The target was a peptidylprolyl isomerase from Sar, or possibly one domain of it, an enzyme of the kind that interconverts cis and trans peptide bonds before proline.

Target sequence: MFRSFFFLVAALIAAFTHAGTNEEGLKFLAAKEKEEGVVKLPSGLLYKEIRPGVGKTPTISQPTNCHYAGRLIDGTEFDSSYKRGQPLTFAPNQVIKGWTEAMMLMKEGAKWELYIPSELAYGDRGAGALIPGGAALIFDIEMLEVLDSK

Starting 63-residue minibinder: MTEEEERLAASPFPNPEDDDEEAFERFAALLEARMAGASEEELRRLAREFLEARRRYLRRQAQ

Computed backbone of the complex, before any changes:
Amino acid sequence: MFRSFFFLVAALIAAFTHAGTNEEGLKFLAAKEKEEGVVKLPSGLLYKEIRPGVGKTPTISQPTNCHYAGRLIDGTEFDSSYKRGQPLTFAPNQVIKGWTEAMMLMKEGAKWELYIPSELAYGDRGAGALIPGGAALIFDIEMLEVLDSK
Amino acid sequence: MTEEEERLAASPFPNPEDDDEEAFERFAALLEARMAGASEEELRRLAREFLEARRRYLRRQAQ
């Protein structure tokens, strides 16, 4: 009797030890996927276009000038260029995978909200105590200008 | 590029798969300081140190 239960539990434990976005993150992303305006890409990246752009889309190495903010799914903001009062300039190949993918789809002038599974962010490693392993993240990104590569 | 222009080309949110452990450690320290309620002055200092470390890495990759 208990041996059959042990095999069932062991199989379930093995399945749950697989790396990836944690359960709270998966529930958040599943709910976000159903919201109006949210697009799910084949990678698992979700985004919502807050404001469309009209200019060019950057190549992977082309610098862009962006405002941004990053949050945990509980709303905790861990960074904001808006609060610092100054945007930053960087290329799509210089950031986490979810940002790289989104930036190469955005046009100059666009503002997107991103909902990023951990596999496209900080993975099982996390980042310090604030971003635990498996955390899904929320970002706002506003692409102000696509700059020429020199 | 001037040194100021190179500093403006820094990136936030370092990819954990990059070979840039100094910048990643400083990024994590910044996040932990925010959790701990550090002063605005301390947060600006930690943010500057992170961005400077990230800019050094990115400049090396561009050479």

The site comprised a pocket lined by the target's Tyr68, Phe78, Asp79, Trp99, Tyr122 and Phe139, bordered by Leu88 to Lys97 and by a loop from Arg125 to Ile131. Below, residues numbered 63 or lower are the binder's, and all higher ones the target's. Every structure and every effect of a swap was computed rather than measured.

## Design 1: R34H

Arg34, in the binder's second helix, formed a salt bridge with the target's Asp79 and lay against Phe78, hydrogen bonding to its backbone. The R34H substitution was predicted to reduce affinity, so the starting design remained the running best.

His34 hydrogen bonded to Glu77 and touched its neighbours, but the salt bridge was gone. A short, mostly neutral histidine probably could not replace arginine's charge and reach.

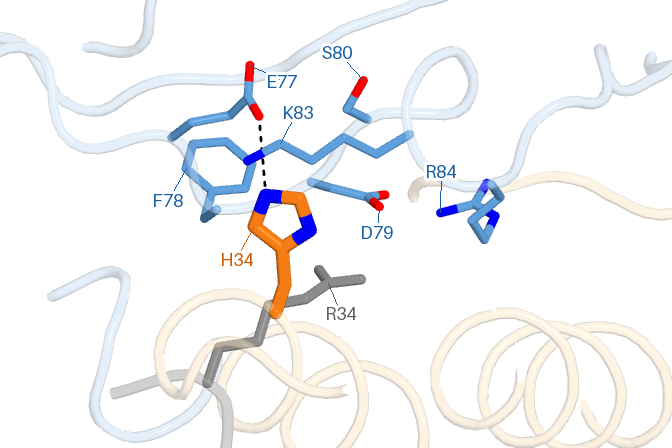
R34H beside target Glu77, Phe78 and Asp79, with the old side chain gray, the new one orange and the target's residues blue. The close-ups each come from a single predicted structure, whose polar contacts are dashed; a bond that most other predictions lack is treated as absent in the text.

## Design 2: L8I+M35F

Leu8, in the first helix, shared a backbone hydrogen bond with the target's Thr89, and Met35, in the second, touched Leu130. Upon L8I+M35F, the complex was predicted to form more readily, and both swaps entered the running best.

Ile8 only grazed Thr89 and Gln94, while Phe35 spread across Thr76, Glu77, Phe78 and Leu130. The ring's broader coverage was a plausible reason, though neither swap was tried alone.

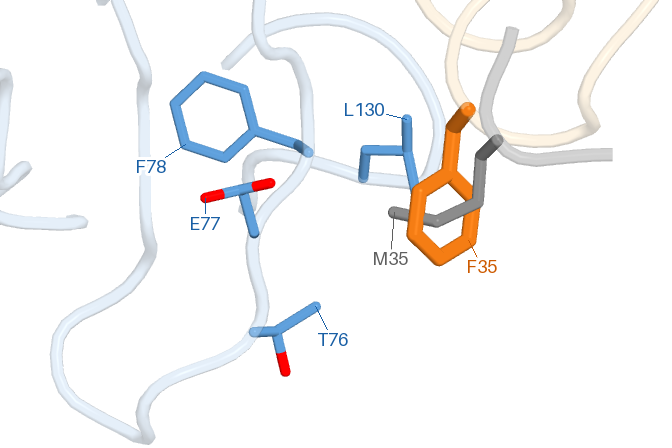
M35F near target Thr76, Glu77, Phe78 and Leu130, with the old binder laid onto the new pose.

## Design 3: P12R

Pro12, in the binder's loop, nestled among the target's Tyr68, Leu88, Phe90 and Trp99. With P12R, predicted affinity fell far below the running best, and the swap was dropped.

The binder could no longer be placed reliably. A long, charged side chain presumably fitted poorly in a hydrophobic hollow suited to proline's compact ring.

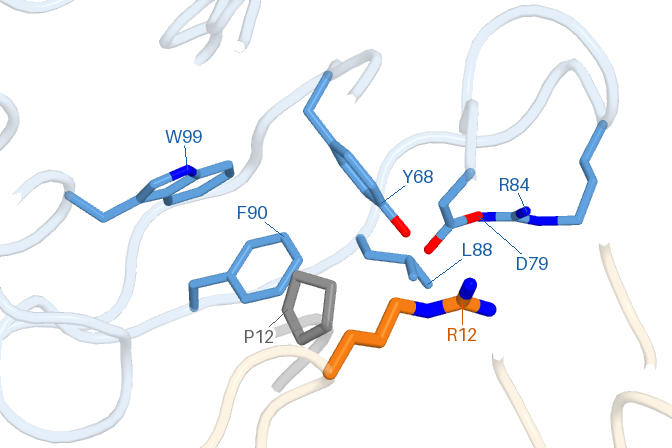
P12R with target Tyr68, Leu88, Phe90 and Trp99.

## Design 4: P14L

The backbone of loop residue Pro14 hydrogen bonded to the target's Tyr122. Once P14L was introduced, the design became a much weaker binder in the prediction and was set aside.

Leu14 lost that bond and merely brushed Ile96 and Tyr122, while the adjacent Phe13 lost contact with Phe78 and Asp79. Proline's rigidity had probably helped seat its neighbour in the pocket.

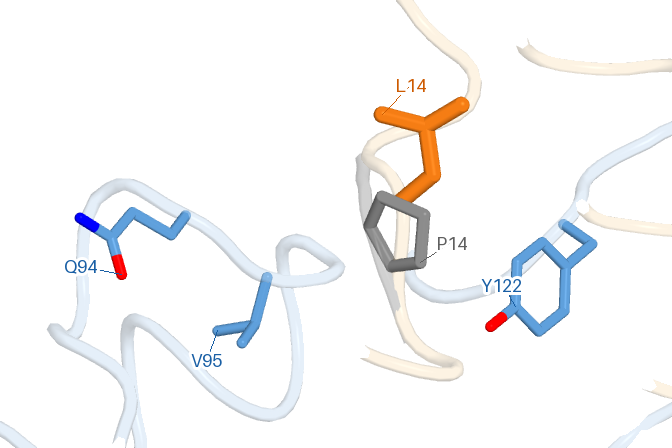
P14L near target Gln94, Val95 and Tyr122.

## Design 5: E17K+E32G

Glu17, in the loop, formed a salt bridge with the target's Lys97. Glu32, in the second helix, touched Leu130 and hydrogen bonded to the Ala129 backbone. For predicted binding, E17K+E32G was detrimental, and the running best stood.

Lys17 found no lasting partner, and Gly32 hardly reached Leu130. Reversing the charge facing Lys97 may have hurt, as may placing flexible glycine in a helix.

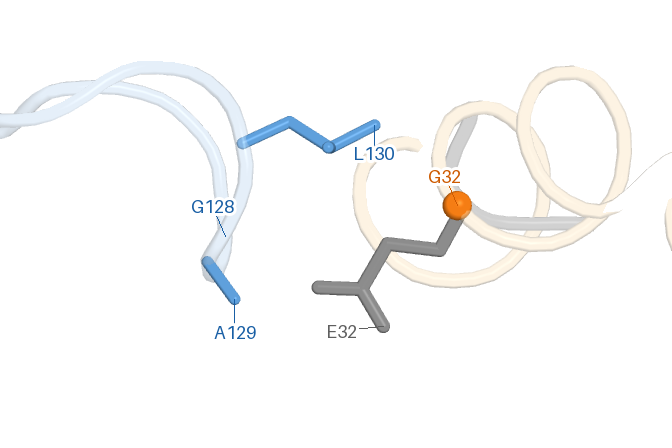
E32G beside target Gly128, Ala129 and Leu130.

## Design 6: E21G+F27L

In the second helix, Glu21 only skimmed the target's Arg125, and Phe27 rested against Tyr122. The E21G+F27L substitutions were predicted to reduce affinity sharply and were not kept.

Gly21 and Leu27 retained those same partners, but Phe24 lost Tyr122 and Ala127, and the bridge from Glu17 to Lys97 broke. A looser helix or a smaller side chain against Tyr122 could have shifted the binder.

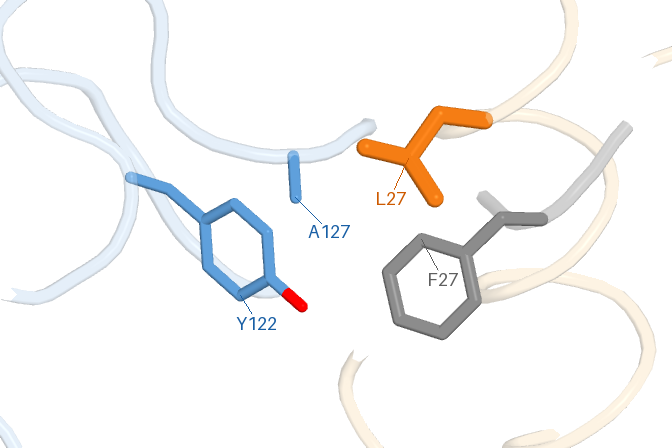
F27L beside target Tyr122 and Ala127.

## Design 7: E17R+L31R

Glu17 paired with the target's Lys97, while Leu31, in the second helix, lay against Asp79 and Ile131. Upon E17R+L31R, the modelled complex formed far less readily, leaving the running best unchanged.

No trustworthy arrangement of the chains emerged. Arg17 might have repelled Lys97, and Arg31 put a charge where leucine had met hydrophobic Ile131, so either could have been responsible.

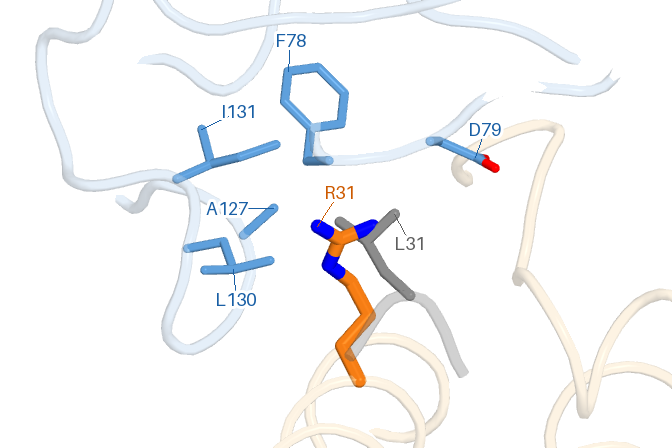
L31R with target Phe78, Asp79, Leu130 and Ile131.

## Design 8: P14K+R34K

Pro14 hydrogen bonded through its backbone to the target's Tyr122, and Arg34 bridged to Asp79 while sitting near the like-charged Arg84. Computed affinity after P14K+R34K was diminished versus the running best, so neither swap was retained.

Lys14 instead met Gln94 and Val95, forming a backbone hydrogen bond with Gln94. Lys34 lay against Arg84 without the Asp79 bridge. As with P14L, Phe13 lost Phe78 and Asp79, again suggesting that proline shaped the loop.

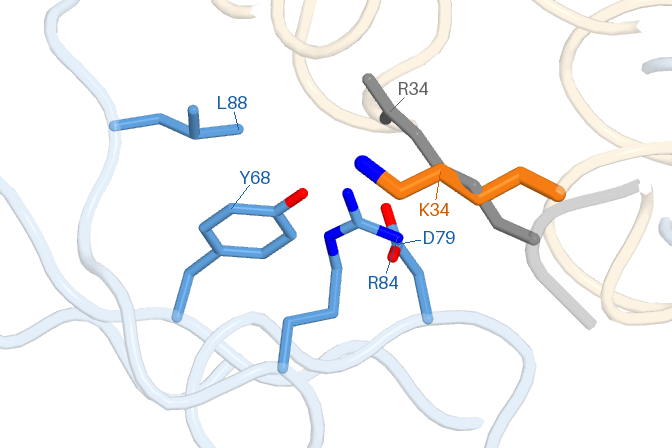
R34K among target Tyr68, Asp79, Arg84 and Leu88.

## Design 9: F13L+N15D

Loop residue Phe13 filled the target's aromatic pocket and shared a backbone hydrogen bond with Ile96, while Asn15 lightly touched Gln94 through Lys97. With F13L+N15D introduced, the binder was expected to be far weaker, and the pair was discarded.

Leu13 kept the backbone bond, Trp99 and Phe139 and met Val95, but lost Tyr68, Phe78, Asp79 and Tyr122. Asp15 gained a salt bridge to Lys97. An underfilled pocket seemed the likelier cause.

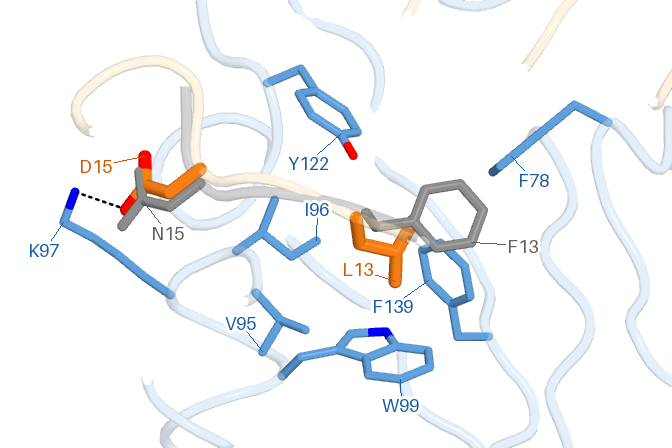
F13L+N15D with target Phe78, Lys97, Trp99, Tyr122 and Phe139.

## Design 10: N15D+F24Y

Asn15 made only glancing contacts, whereas Phe24, in the second helix, leaned on the target's Tyr122, Arg125 and Ala127. As far as modelled binding went, N15D+F24Y was detrimental and was not carried forward.

Asp15 again bridged to Lys97, and Tyr24 added hydrogen bonds to Arg125 and the Gly126 backbone. However, Pro12 lost Trp99 and Phe13 lost Tyr122. The new polar bonds may have come at the expense of the pocket fit.

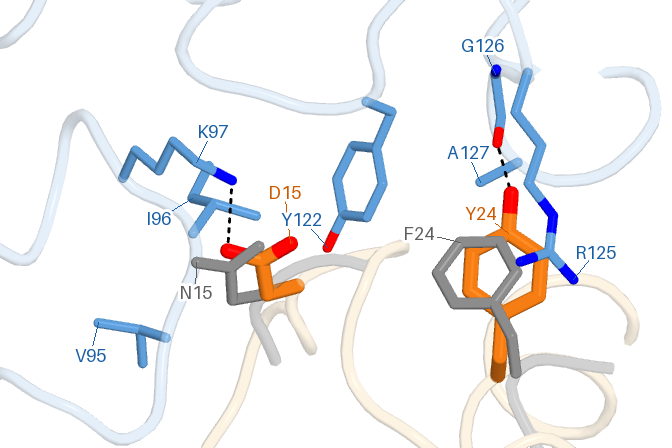
N15D+F24Y with target Lys97, Tyr122, Arg125, Gly126 and Ala127.

## Design 11: E17D+R34K

Glu17 and Arg34 formed salt bridges with the target's Lys97 and Asp79, respectively. The charge-preserving E17D+R34K substitutions lowered predicted affinity, and the running best held.

Asp17 kept its bridge. Lys34 lay against Phe78 and hydrogen bonded to its backbone, but again missed Asp79. Arginine's broad guanidinium group may have mattered beyond its charge, although the shortening at position 17 could also have contributed.

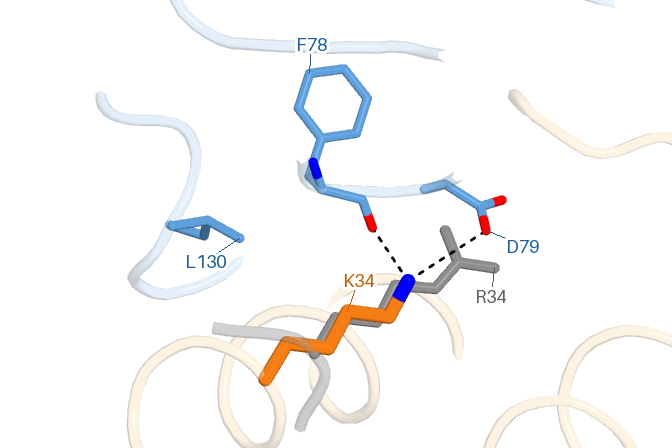
R34K near target Phe78, Asp79 and Leu130, with the old binder laid onto the new pose.

## Design 12: F13L+E17A

Phe13 occupied the target's pocket, and Glu17 paired with Lys97. Upon F13L+E17A, the complex was computed to form much less readily, and both swaps were dropped.

The binder's position became uncertain. Shrinking the pocket residue while removing a salt bridge probably left the loop too little to hold it in place.

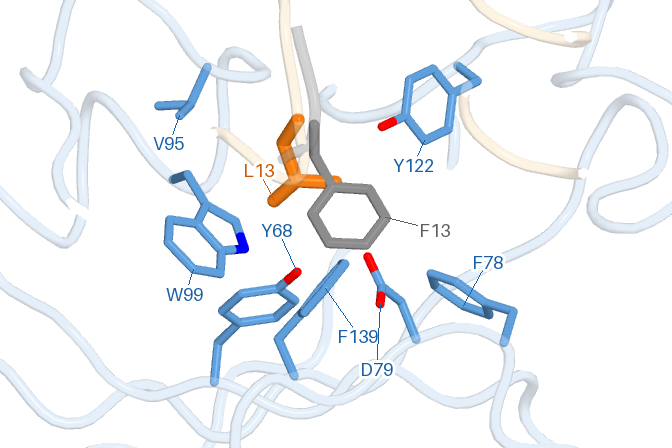
F13L with target Tyr68, Phe78, Trp99, Tyr122 and Phe139.

## Design 13: D19M+E32R

Asp19, in the loop, had no consistent contact with the target, while Glu32 touched Leu130 and hydrogen bonded to the Ala129 backbone. With D19M+E32R, predicted affinity improved over the running best, and both swaps were carried forward.

Met19 just brushed Tyr122 and Arg32 just brushed Leu130, so the contacts did not explain the gain. They did suggest that the Ala129 bond was dispensable.

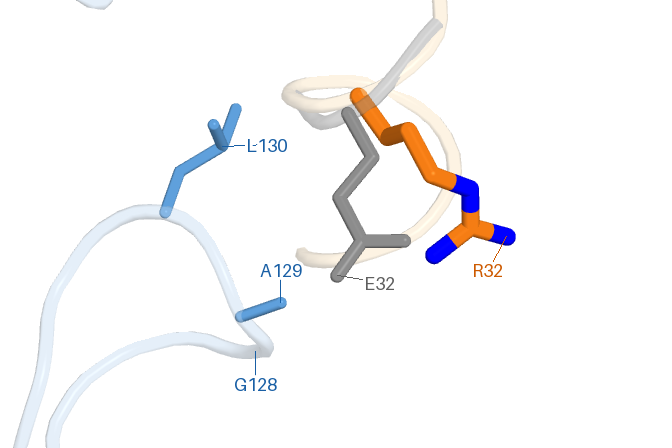
E32R beside target Gly128, Ala129 and Leu130.

## Design 14: A28Y+R54Y

Ala28, in the second helix, skimmed the target's Ala127 and Gly128, and Arg54, in the third, grazed Gln94. Once A28Y+R54Y was introduced, the design became a weaker binder by prediction and was passed over.

Tyr28 covered Ala127, Gly128 and Leu130 and hydrogen bonded to the Ala129 backbone, while Tyr54 made no stable contact. Ser11 lost Phe90 and Leu31 lost Ile131, so the added bulk may have nudged the binder aside.

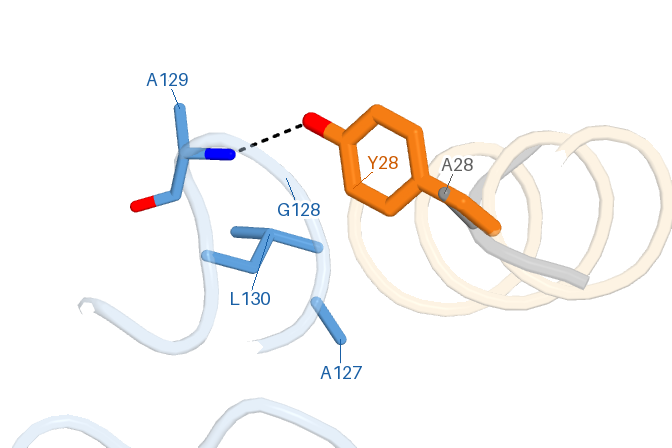
A28Y beside target Ala127, Gly128, Ala129 and Leu130.

## Design 15: F24L

In the running best, Phe24 lay against the target's Tyr122 and Arg125. For predicted binding, F24L was beneficial, and it joined the running best.

Leu24 touched Arg125 and Ala127, and the backbones of the binder's Pro16, Met19 and Asp20 gained hydrogen bonds to Arg125. A smaller hydrophobic side chain probably gave that arginine room to settle against the binder's loop.

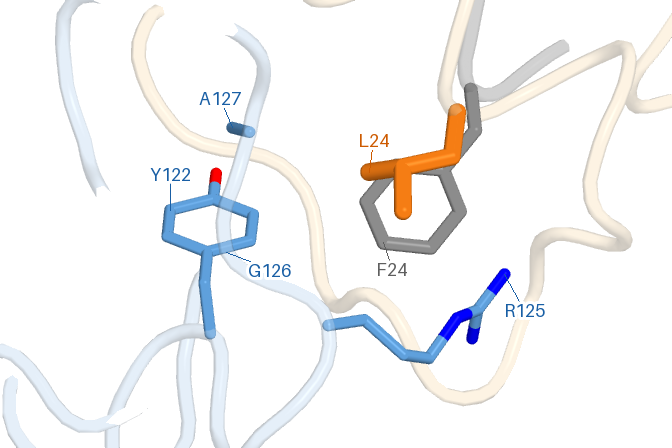
F24L with target Tyr122, Arg125, Gly126 and Ala127.

## Design 16: P12I+L24E

Pro12 sat among the target's Tyr68, Leu88, Phe90 and Trp99, and Leu24 touched Arg125 and Ala127. The P12I+L24E substitutions were predicted to reduce affinity and were not adopted.

Ile12 retained only Phe90. Glu24 formed a salt bridge with Arg125, but the backbone bonds from Pro16 and Met19 to that arginine disappeared. Isoleucine may have fitted the hollow poorly, and glutamate may have drawn Arg125 away from the loop.

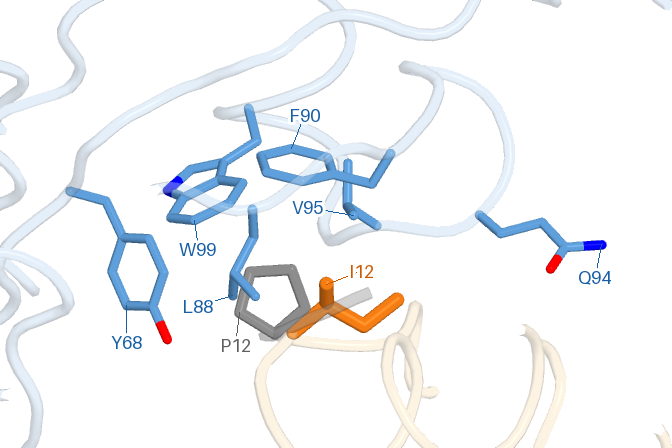
P12I among target Tyr68, Leu88, Phe90 and Trp99.

## What the predictions favored

Design 15, carrying L8I+D19M+F24L+E32R+M35F, was the best overall. It was predicted to bind far better than the start, with a confidently modelled interface.

Final sequence: MTEEEERIAASPFPNPEDMDEEALERFAALLRARFAGASEEELRRLAREFLEARRRYLRRQAQ

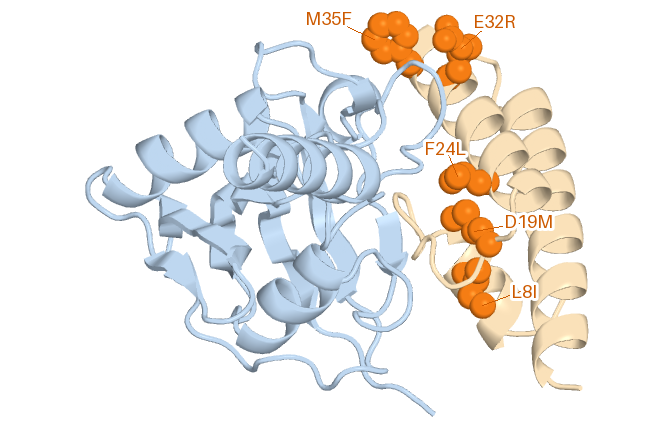
The final complex, with the target pale blue, the binder pale orange and the side chains that differ from the start as orange spheres.

The predictions favored a binder loop with proline at 12 beside the target's Tyr68, Leu88, Phe90 and Trp99, phenylalanine at 13 in the aromatic pocket, and proline at 14 bonding through its backbone to Tyr122. Around this core, they favored glutamate at 17 for Lys97, arginine at 34 for Asp79, and leucine at 24, which apparently left Arg125 free to engage the loop's backbone. Hydrophobic Phe27, Leu31 and Phe35 covered the surface from Tyr122 to Leu130, Ile131 and Phe78. The evidence for positions 13, 17, 27, 31 and 35 came only from paired swaps and was less certain.

The predictions argued against replacing either proline, shrinking Phe13, putting positive charge at 17 or 31, and exchanging Arg34 even for lysine. They also discouraged extra bulk or polar bonds at the rim when these came with a poorer fit elsewhere.